# Recognition of FidL by a minibinder

The target is FidL from Providencia.

Target sequence: MAIAVASFYFFHSKYSIPNNCHGVINFTNNEAEEELIYGRVSVIYHLVNDNKYIVNEYGTVHNNNKSYTMDRVLTLTIQGKTKDDAIIFKKGKVELNATDNVPPDISAYLAGNHDLLFYKFTLLKDNLWSISDVKRVVFVCQSE

Starting minibinder: MKVTIEYDEDVDNRVSFELDIDKEVAKKLVEIAKDLAKSNGVDKYTYIVDVDDDGVTIKEKLD

The two are predicted to dock like this:
């Protein structure tokens, strides 16, 4: 009984992260006194095979009085965990759905330039999660 | 109540999250945001979080 119980908890909670998590991010970026980029994006994390998140991003991005639809999928593959309990993700290729028309230069700017992400997941309450890196809270979302 | 956590970094980047949470949970978010600001050493104004009828926004003064 004890071995079976320990195996169950180990399998289900190796990384202590939610199977799914949904939230809405609003962002504003005013790059170097040039043009305002802002948006509102619904973000959904889905854990697959206990080893990667499929991250769906759907929303609206604005620049130069023009409005674009963001509709894309990002894969974050688990590589391991740091000694400080941050999970190491390898950022996969972003796949655009048919309705995504965000210009490539804006997409590159919003995506950043890091192939590895270091995220710490903190359960705030029953089904509410905070995702942070070493510097800031990156996302807050609700699981089912 | 809805919660908005705003970050104000050196490049005028702001991010907020739309949440429907109670005040006790909002306080936990505020504490996490403050702890992360302290961990970065010197920038107490990495976060702007305040609380109002439509959400929570934490505002911290610039030094």

Every structure and effect on binding described here is a computed prediction, presumably a reasonable guess but never measured.

## The loop after the second strand, and the helix

Trial 1, L19Y, has no appreciable predicted effect on binding to FidL. The binder's L19, in the loop after its second strand, rests against target V140. The tyrosine cannot be placed with confidence, so its contacts offer no explanation. The starting design remains the baseline, the best design so far, against which each edit is judged.

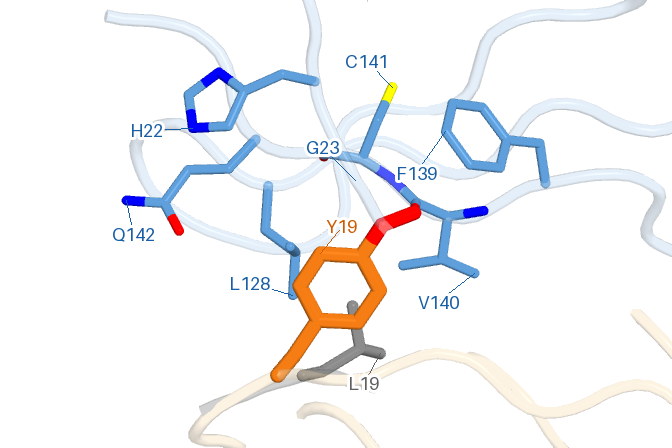
L19Y near target L128, V140 and C141, with the old side chain in gray, the new one in orange and target residues in blue. The close-ups each come from a single predicted structure, whose polar contacts are dashed; the description keeps to bonds found in a majority of the models.

In trial 2, D35E is predicted to be neutral for binding. Neither acid holds a lasting contact with FidL from this position in the binder's helix, which probably explains why an extra methylene matters little. The baseline is unchanged.

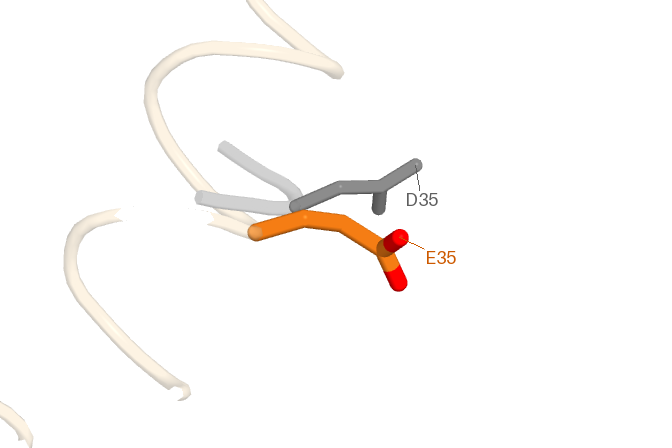
D35E, with no target residue near enough to be drawn.

## The first strand and its adjoining loop

Bearing I5F/V11K in trial 3, the binder is expected to bind FidL more strongly. In the binder's first strand, I5 has no stable partner on the target, whereas F5 reaches target V137. Loop position 11 makes no persistent contact as either valine or lysine. Nearby contacts shift, with binder F17 giving up target V137. The new ring plausibly covers that nonpolar side chain well, but neither edit is tested alone. Both enter the baseline.

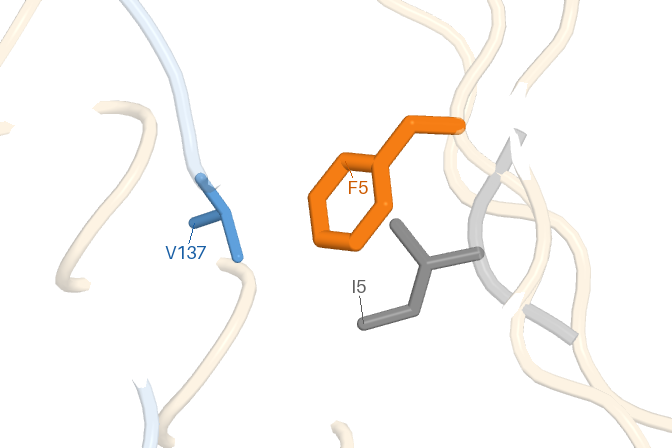
I5F beside target V137.

In trial 4, the binder bearing D10E is predicted to engage FidL more tightly than the baseline does. The binder's D10 forms a salt bridge from the loop to target R136, while E10 has no settled contact. The binder also loses hydrogen bonds to target N29 and N30, although its F17 regains target V137. These changes do not readily explain the gain. D10E is carried forward.

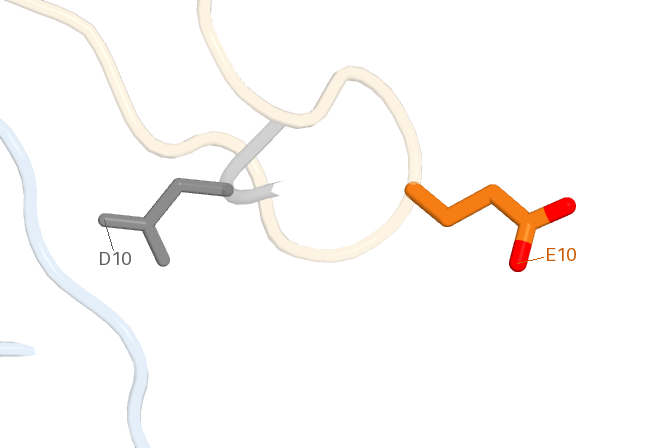
D10E, with the old binder laid onto the new pose and no target residue close enough to show.

## The paired strand and the residues leading into it

Introduced in trial 5, E18Y is a large setback for predicted binding. E18, in the binder's second strand, pairs its backbone with target V24 and lies against that residue, while also hydrogen bonding to target N26 and forming a salt bridge with target R40. The tyrosine has no reliable modelled position. A bulky, neutral ring presumably cannot replace a carboxylate so well matched to these polar neighbours. The baseline keeps E18.

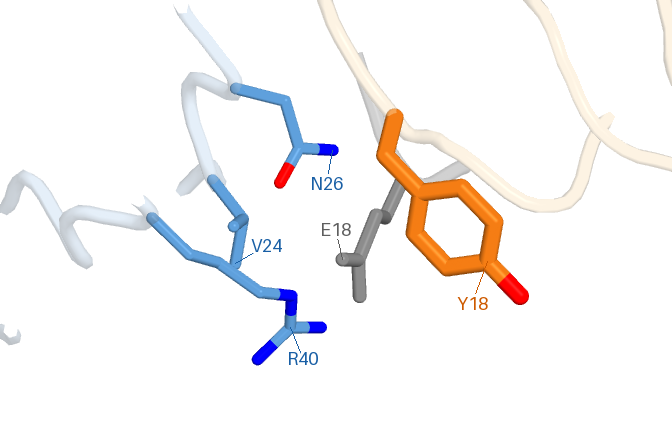
E18Y with target V24, N26 and R40.

Trial 6, D8E/D12I, has an unfavorable predicted effect on binding. In the binder's loop, E8 gains a backbone hydrogen bond to target R136, where D8 has no regular partner. I12 extends the aspartate's contact with target T28 to target F27 and Y109. However, binder F5 and F17 both leave target V137, and F17 also leaves target I25. The loop may gain its contacts at the expense of packing elsewhere, though the edits cannot be judged separately. Neither is kept.

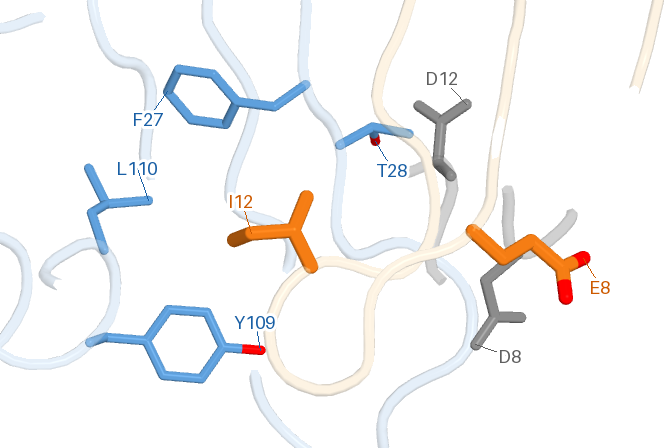
D8E/D12I with target F27, T28, Y109 and L110, the old binder laid onto the new pose.

In trial 7, N13I is predicted to be unfavorable for binding. N13, in the binder's second strand, hydrogen bonds to target E31 and the backbone of target N30. Isoleucine has no side-chain amide to offer and leans on target Y109 instead, apparently a poor exchange beside this polar stretch of FidL. N13 stays.

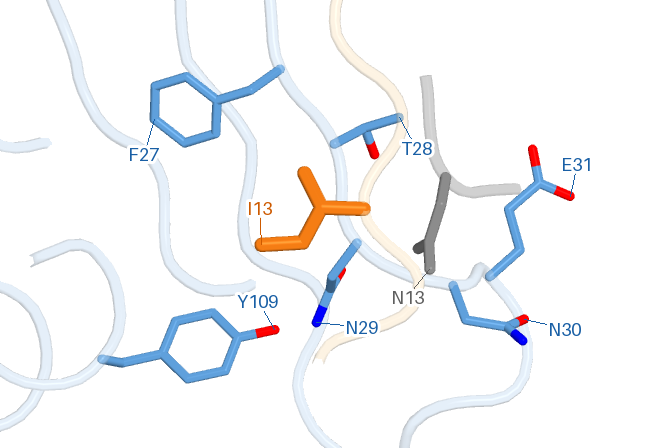
N13I among target N29, N30, E31 and Y109.

With Y7Q/N13E in trial 8, the binder is expected to bind less strongly. Y7, in the binder's first strand, lies against target R136, which glutamine only grazes. Binder E13 contacts and hydrogen bonds to target N29, replacing the asparagine's bonds to target N30 and E31. Either change could be responsible, and both are dropped.

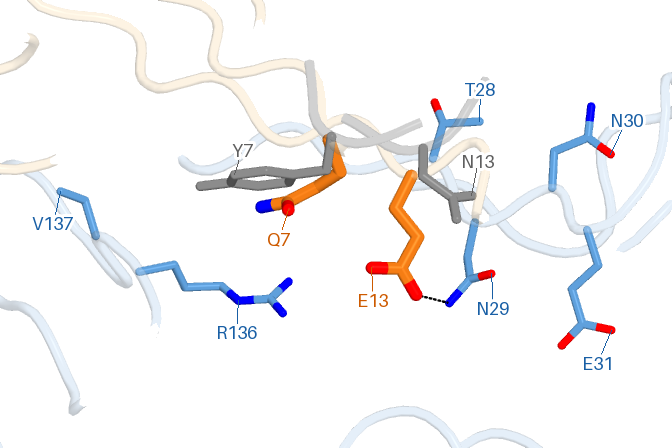
Y7Q/N13E with target N29, N30, E31 and R136.

In trial 9, the binder bearing N13L/R14E is modelled as engaging FidL less tightly than the baseline does. Binder L13 trades the asparagine's hydrogen bonds for packing against target T28, N29 and Y109. Binder E14 preserves the arginine's backbone pairing with target T28 and adds a hydrogen bond to target N30. The resemblance to N13I casts suspicion on the leucine without isolating it. The baseline stands.

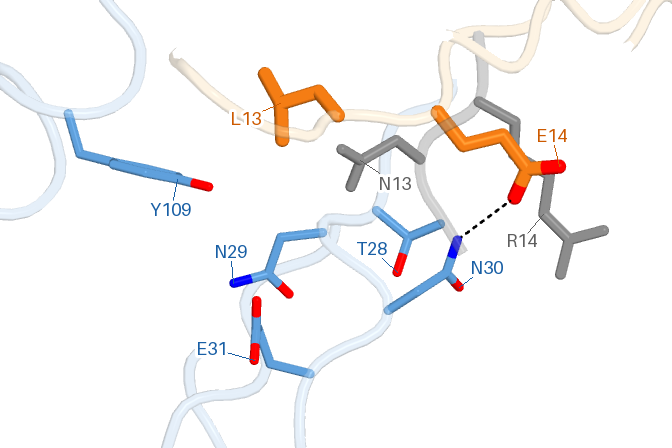
N13L/R14E with target T28, N29, N30 and Y109.

Introduced together in trial 10, Y7F/D12F/R14E is a predicted setback. Binder F7 still meets target R136, and E14 still pairs with target T28. Binder F12 spreads beyond the aspartate's contact with T28 onto target F27, N29, Y109 and L110. Meanwhile, binder N13 loses its bond to target N30, and the helix loses some packing against target L124 and L128. Broader contact at one site evidently need not improve the whole interface. None of these edits is adopted.

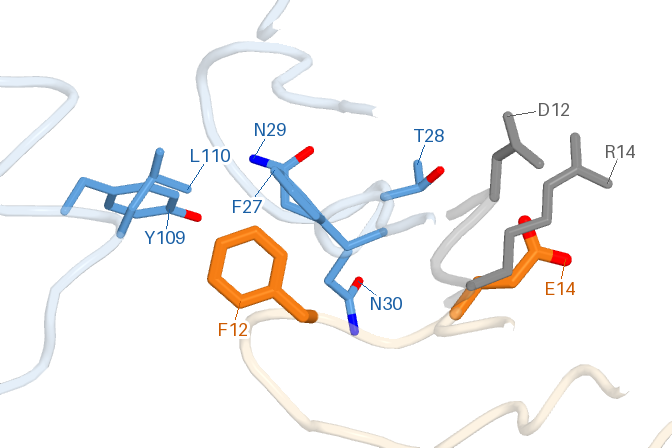
D12F/R14E with target F27, T28, N29, Y109 and L110, the old binder laid onto the new pose.

## The nonpolar face and its basic neighbours

Trial 11, L19V, has a favorable predicted effect on binding. In the baseline, the binder's L19 touches target V140 and C141, whereas valine sits against target L128 and V140. The shorter, branched side chain may fit this nonpolar patch better than leucine or the earlier tyrosine. The gain comes even though binder N13 loses its bond to the backbone of target N30, so that bond alone seems dispensable. L19V joins the baseline.

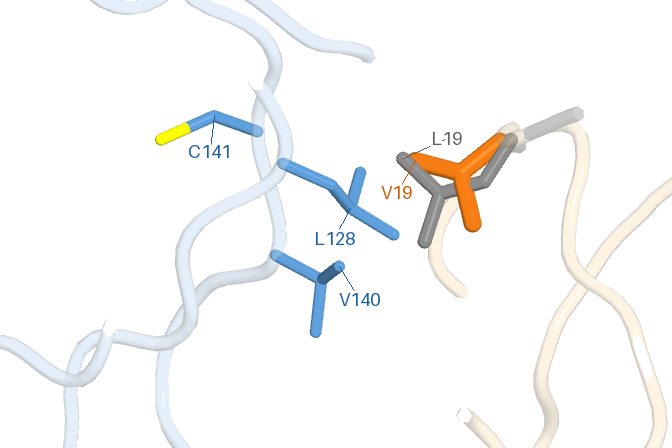
L19V with target L128, V140 and C141.

In trial 12, Y7E is computed to be unfavorable for binding. The binder's tyrosine lies against target R136, and glutamate replaces this packing with a salt bridge. Arginine presents a flat guanidinium group and a hydrocarbon stem as well as a charge, and an aromatic ring may suit it better here than a carboxylate that must shed water to pair. Y7 is retained.

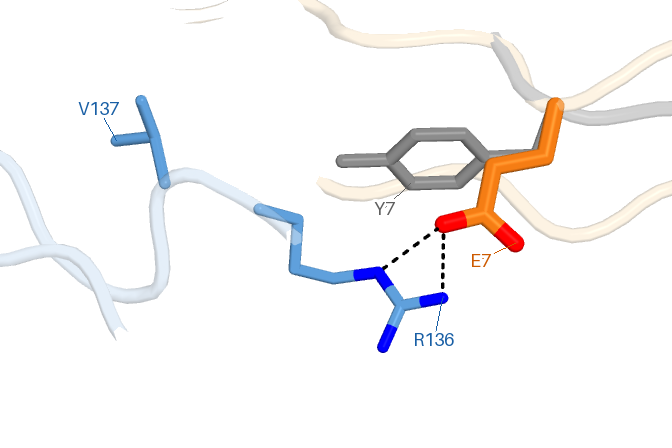
Y7E beside target R136 and V137.

Bearing V25D in trial 13, the binder is predicted to bind less strongly. From the binder's helix, V25 nestles among target L124, K125 and L128. Aspartate gains a salt bridge to K125 but loses contact with L124. The cost of placing a charge beside leucines probably outweighs the ion pair, and the baseline keeps V25.

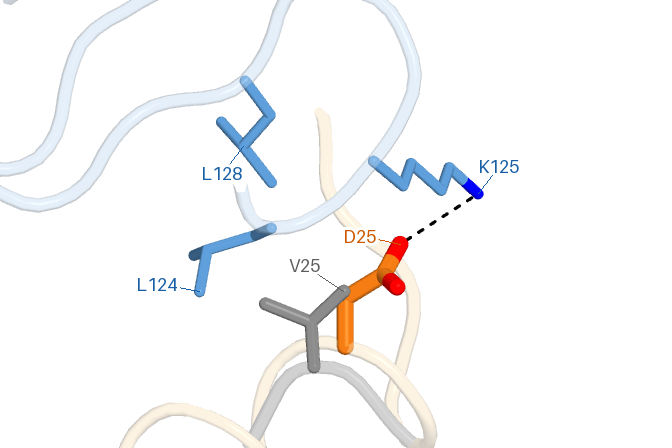
V25D with target L124, K125 and L128.

## Both ends of the paired strand, and the helix

In trial 14, the binder bearing D12V/R14E/S39A is expected to engage FidL more tightly than the baseline does. Where binder D12 rests on target T28, valine only brushes target F27, T28, N29 and Y109. Binder position 14 keeps its backbone pairing with T28, and helix position 39 has no lasting contact before or after.

The new contacts arise nearby: binder E10 gains a backbone hydrogen bond to target N30 and a salt bridge with target R136, and binder K11 meets target E33. Against this, binder F17 leaves target V137 and binder V19 leaves target V140. Valine may let the loop settle in a way that the larger isoleucine and phenylalanine do not, but no single edit can be credited, and R14E also appears in unfavorable combinations. All three are carried forward.

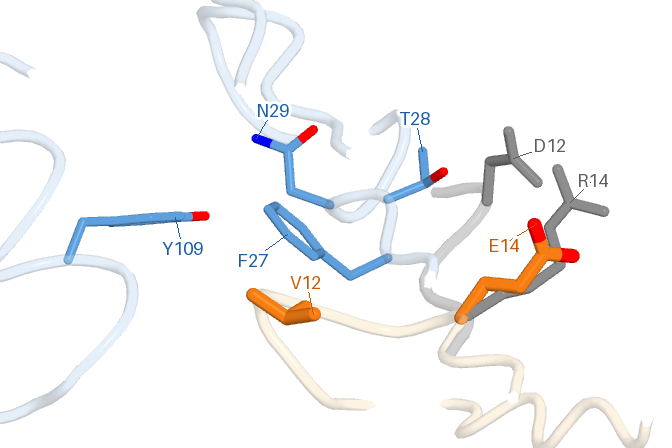
D12V/R14E with target F27, T28, N29 and Y109.

Introduced in trial 15, D20P is a large setback for predicted binding. The binder's D20, in the loop after the second strand, only skims target L128, while proline lies against target Q142. At the strand's other end, binder E10 and K11 lose their backbone bonds to target N30, and E10 loses its salt bridge to target R136. Proline restricts the backbone and may thereby shift how the whole strand sits. The edit is discarded.

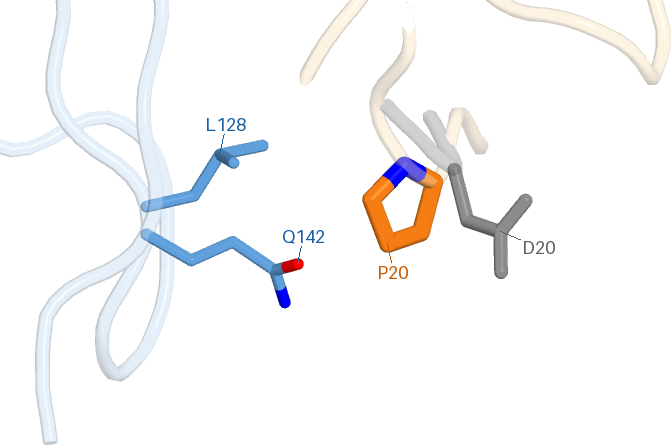
D20P with target L128 and Q142.

Trial 16, N13Y, has a strongly unfavorable predicted effect. In this baseline, binder N13 pairs with the backbone of target T28, and both touches target N30 and hydrogen bonds to its backbone. Tyrosine makes only glancing contact with this stretch, and binder E10 and K11 lose their bonds to N30 as well. As the other replacements suggest, a small, neutral amide seems to fit here best. N13 remains.

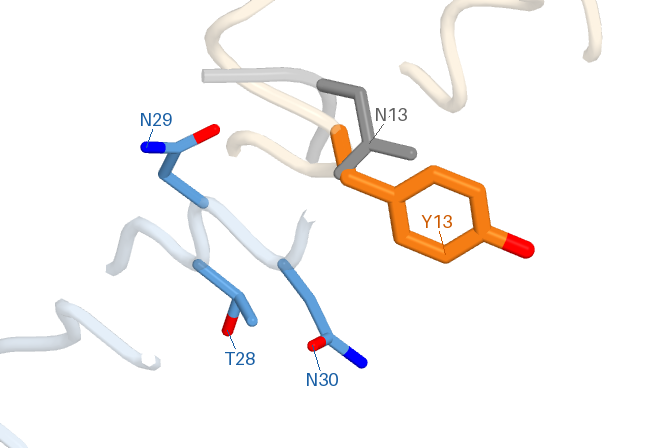
N13Y with target T28, N29 and N30.

In trial 17, N13L/D20P/A33Q is predicted to be very unfavorable for binding. Binder L13 loses the asparagine's hydrogen bonds and scarcely reaches target T28, and P20 again exchanges target L128 for Q142. In the helix, where A33 has no steady partner, Q33 contacts target R136 and hydrogen bonds to the backbones of target K135 and V137. The binder loop's bonds to target N30 disappear again. D20P alone could account for a loss this large, so the worth of A33Q is unknown. The baseline is unchanged.

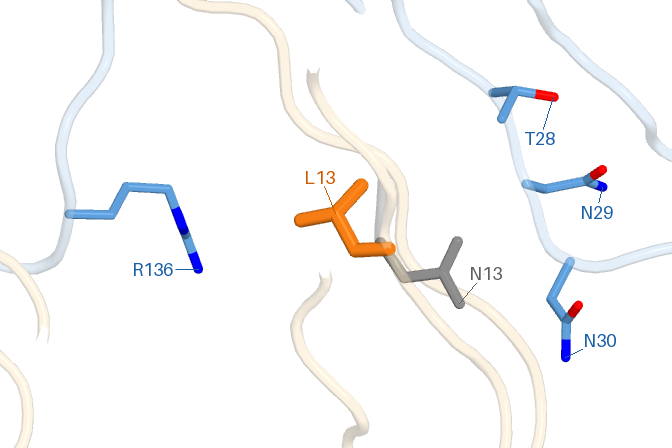
N13L with target T28, N29, N30 and R136.

## The interface as a whole

The best design is that of trial 14. It carries I5F/D10E/V11K/D12V/R14E/L19V/S39A, has a confidently modelled interface, and is predicted to bind far better than the starting design.

Final sequence: MKVTFEYDEEKVNEVSFEVDIDKEVAKKLVEIAKDLAKANGVDKYTYIVDVDDDGVTIKEKLD

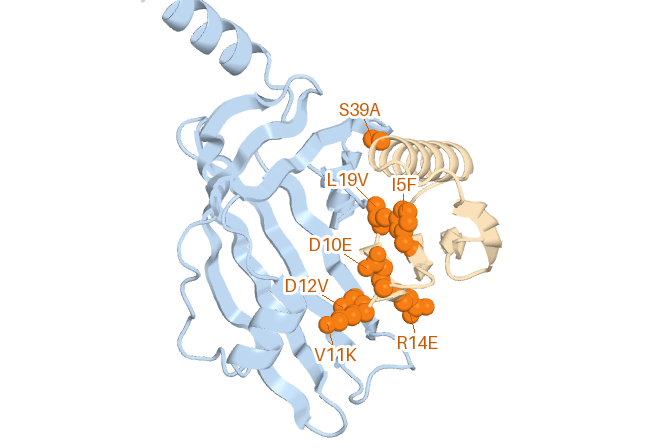
The whole final complex, with FidL in pale blue, the binder in pale orange and the side chains that differ from the start as orange spheres.

The predictions favor a binder that pairs its backbone with target V24, N26, T28 and N30, here through positions 18, 16, 14, 13 and 11. Along this edge they favor asparagine at binder position 13 and glutamate at 18, the latter reaching target N26 and R40.

Beside the pairing, they favor nonpolar side chains of suitable size. Binder F5 covers target V137, F17 covers target I25 and V138 to V140, and the compact V19 and V25 meet target L128. Binder L29, I32 and L36 continue the packing along the helix. The target's basic residues are met by an aromatic ring at binder position 7, against R136, and by acids at binder positions 10, 22 and 60, which pair with K135 and R136, with K125, and with R136 respectively.

The predictions disfavor replacing binder N13, putting tyrosine at 18 or proline at 20, and trading the packing at 7 or 25 for a salt bridge. Nonpolar side chains larger than valine at 12 are also suspect, though tested only in combination. On this surface, a new contact appears to be worth little if it unsettles the backbone pairing or the packing already in place.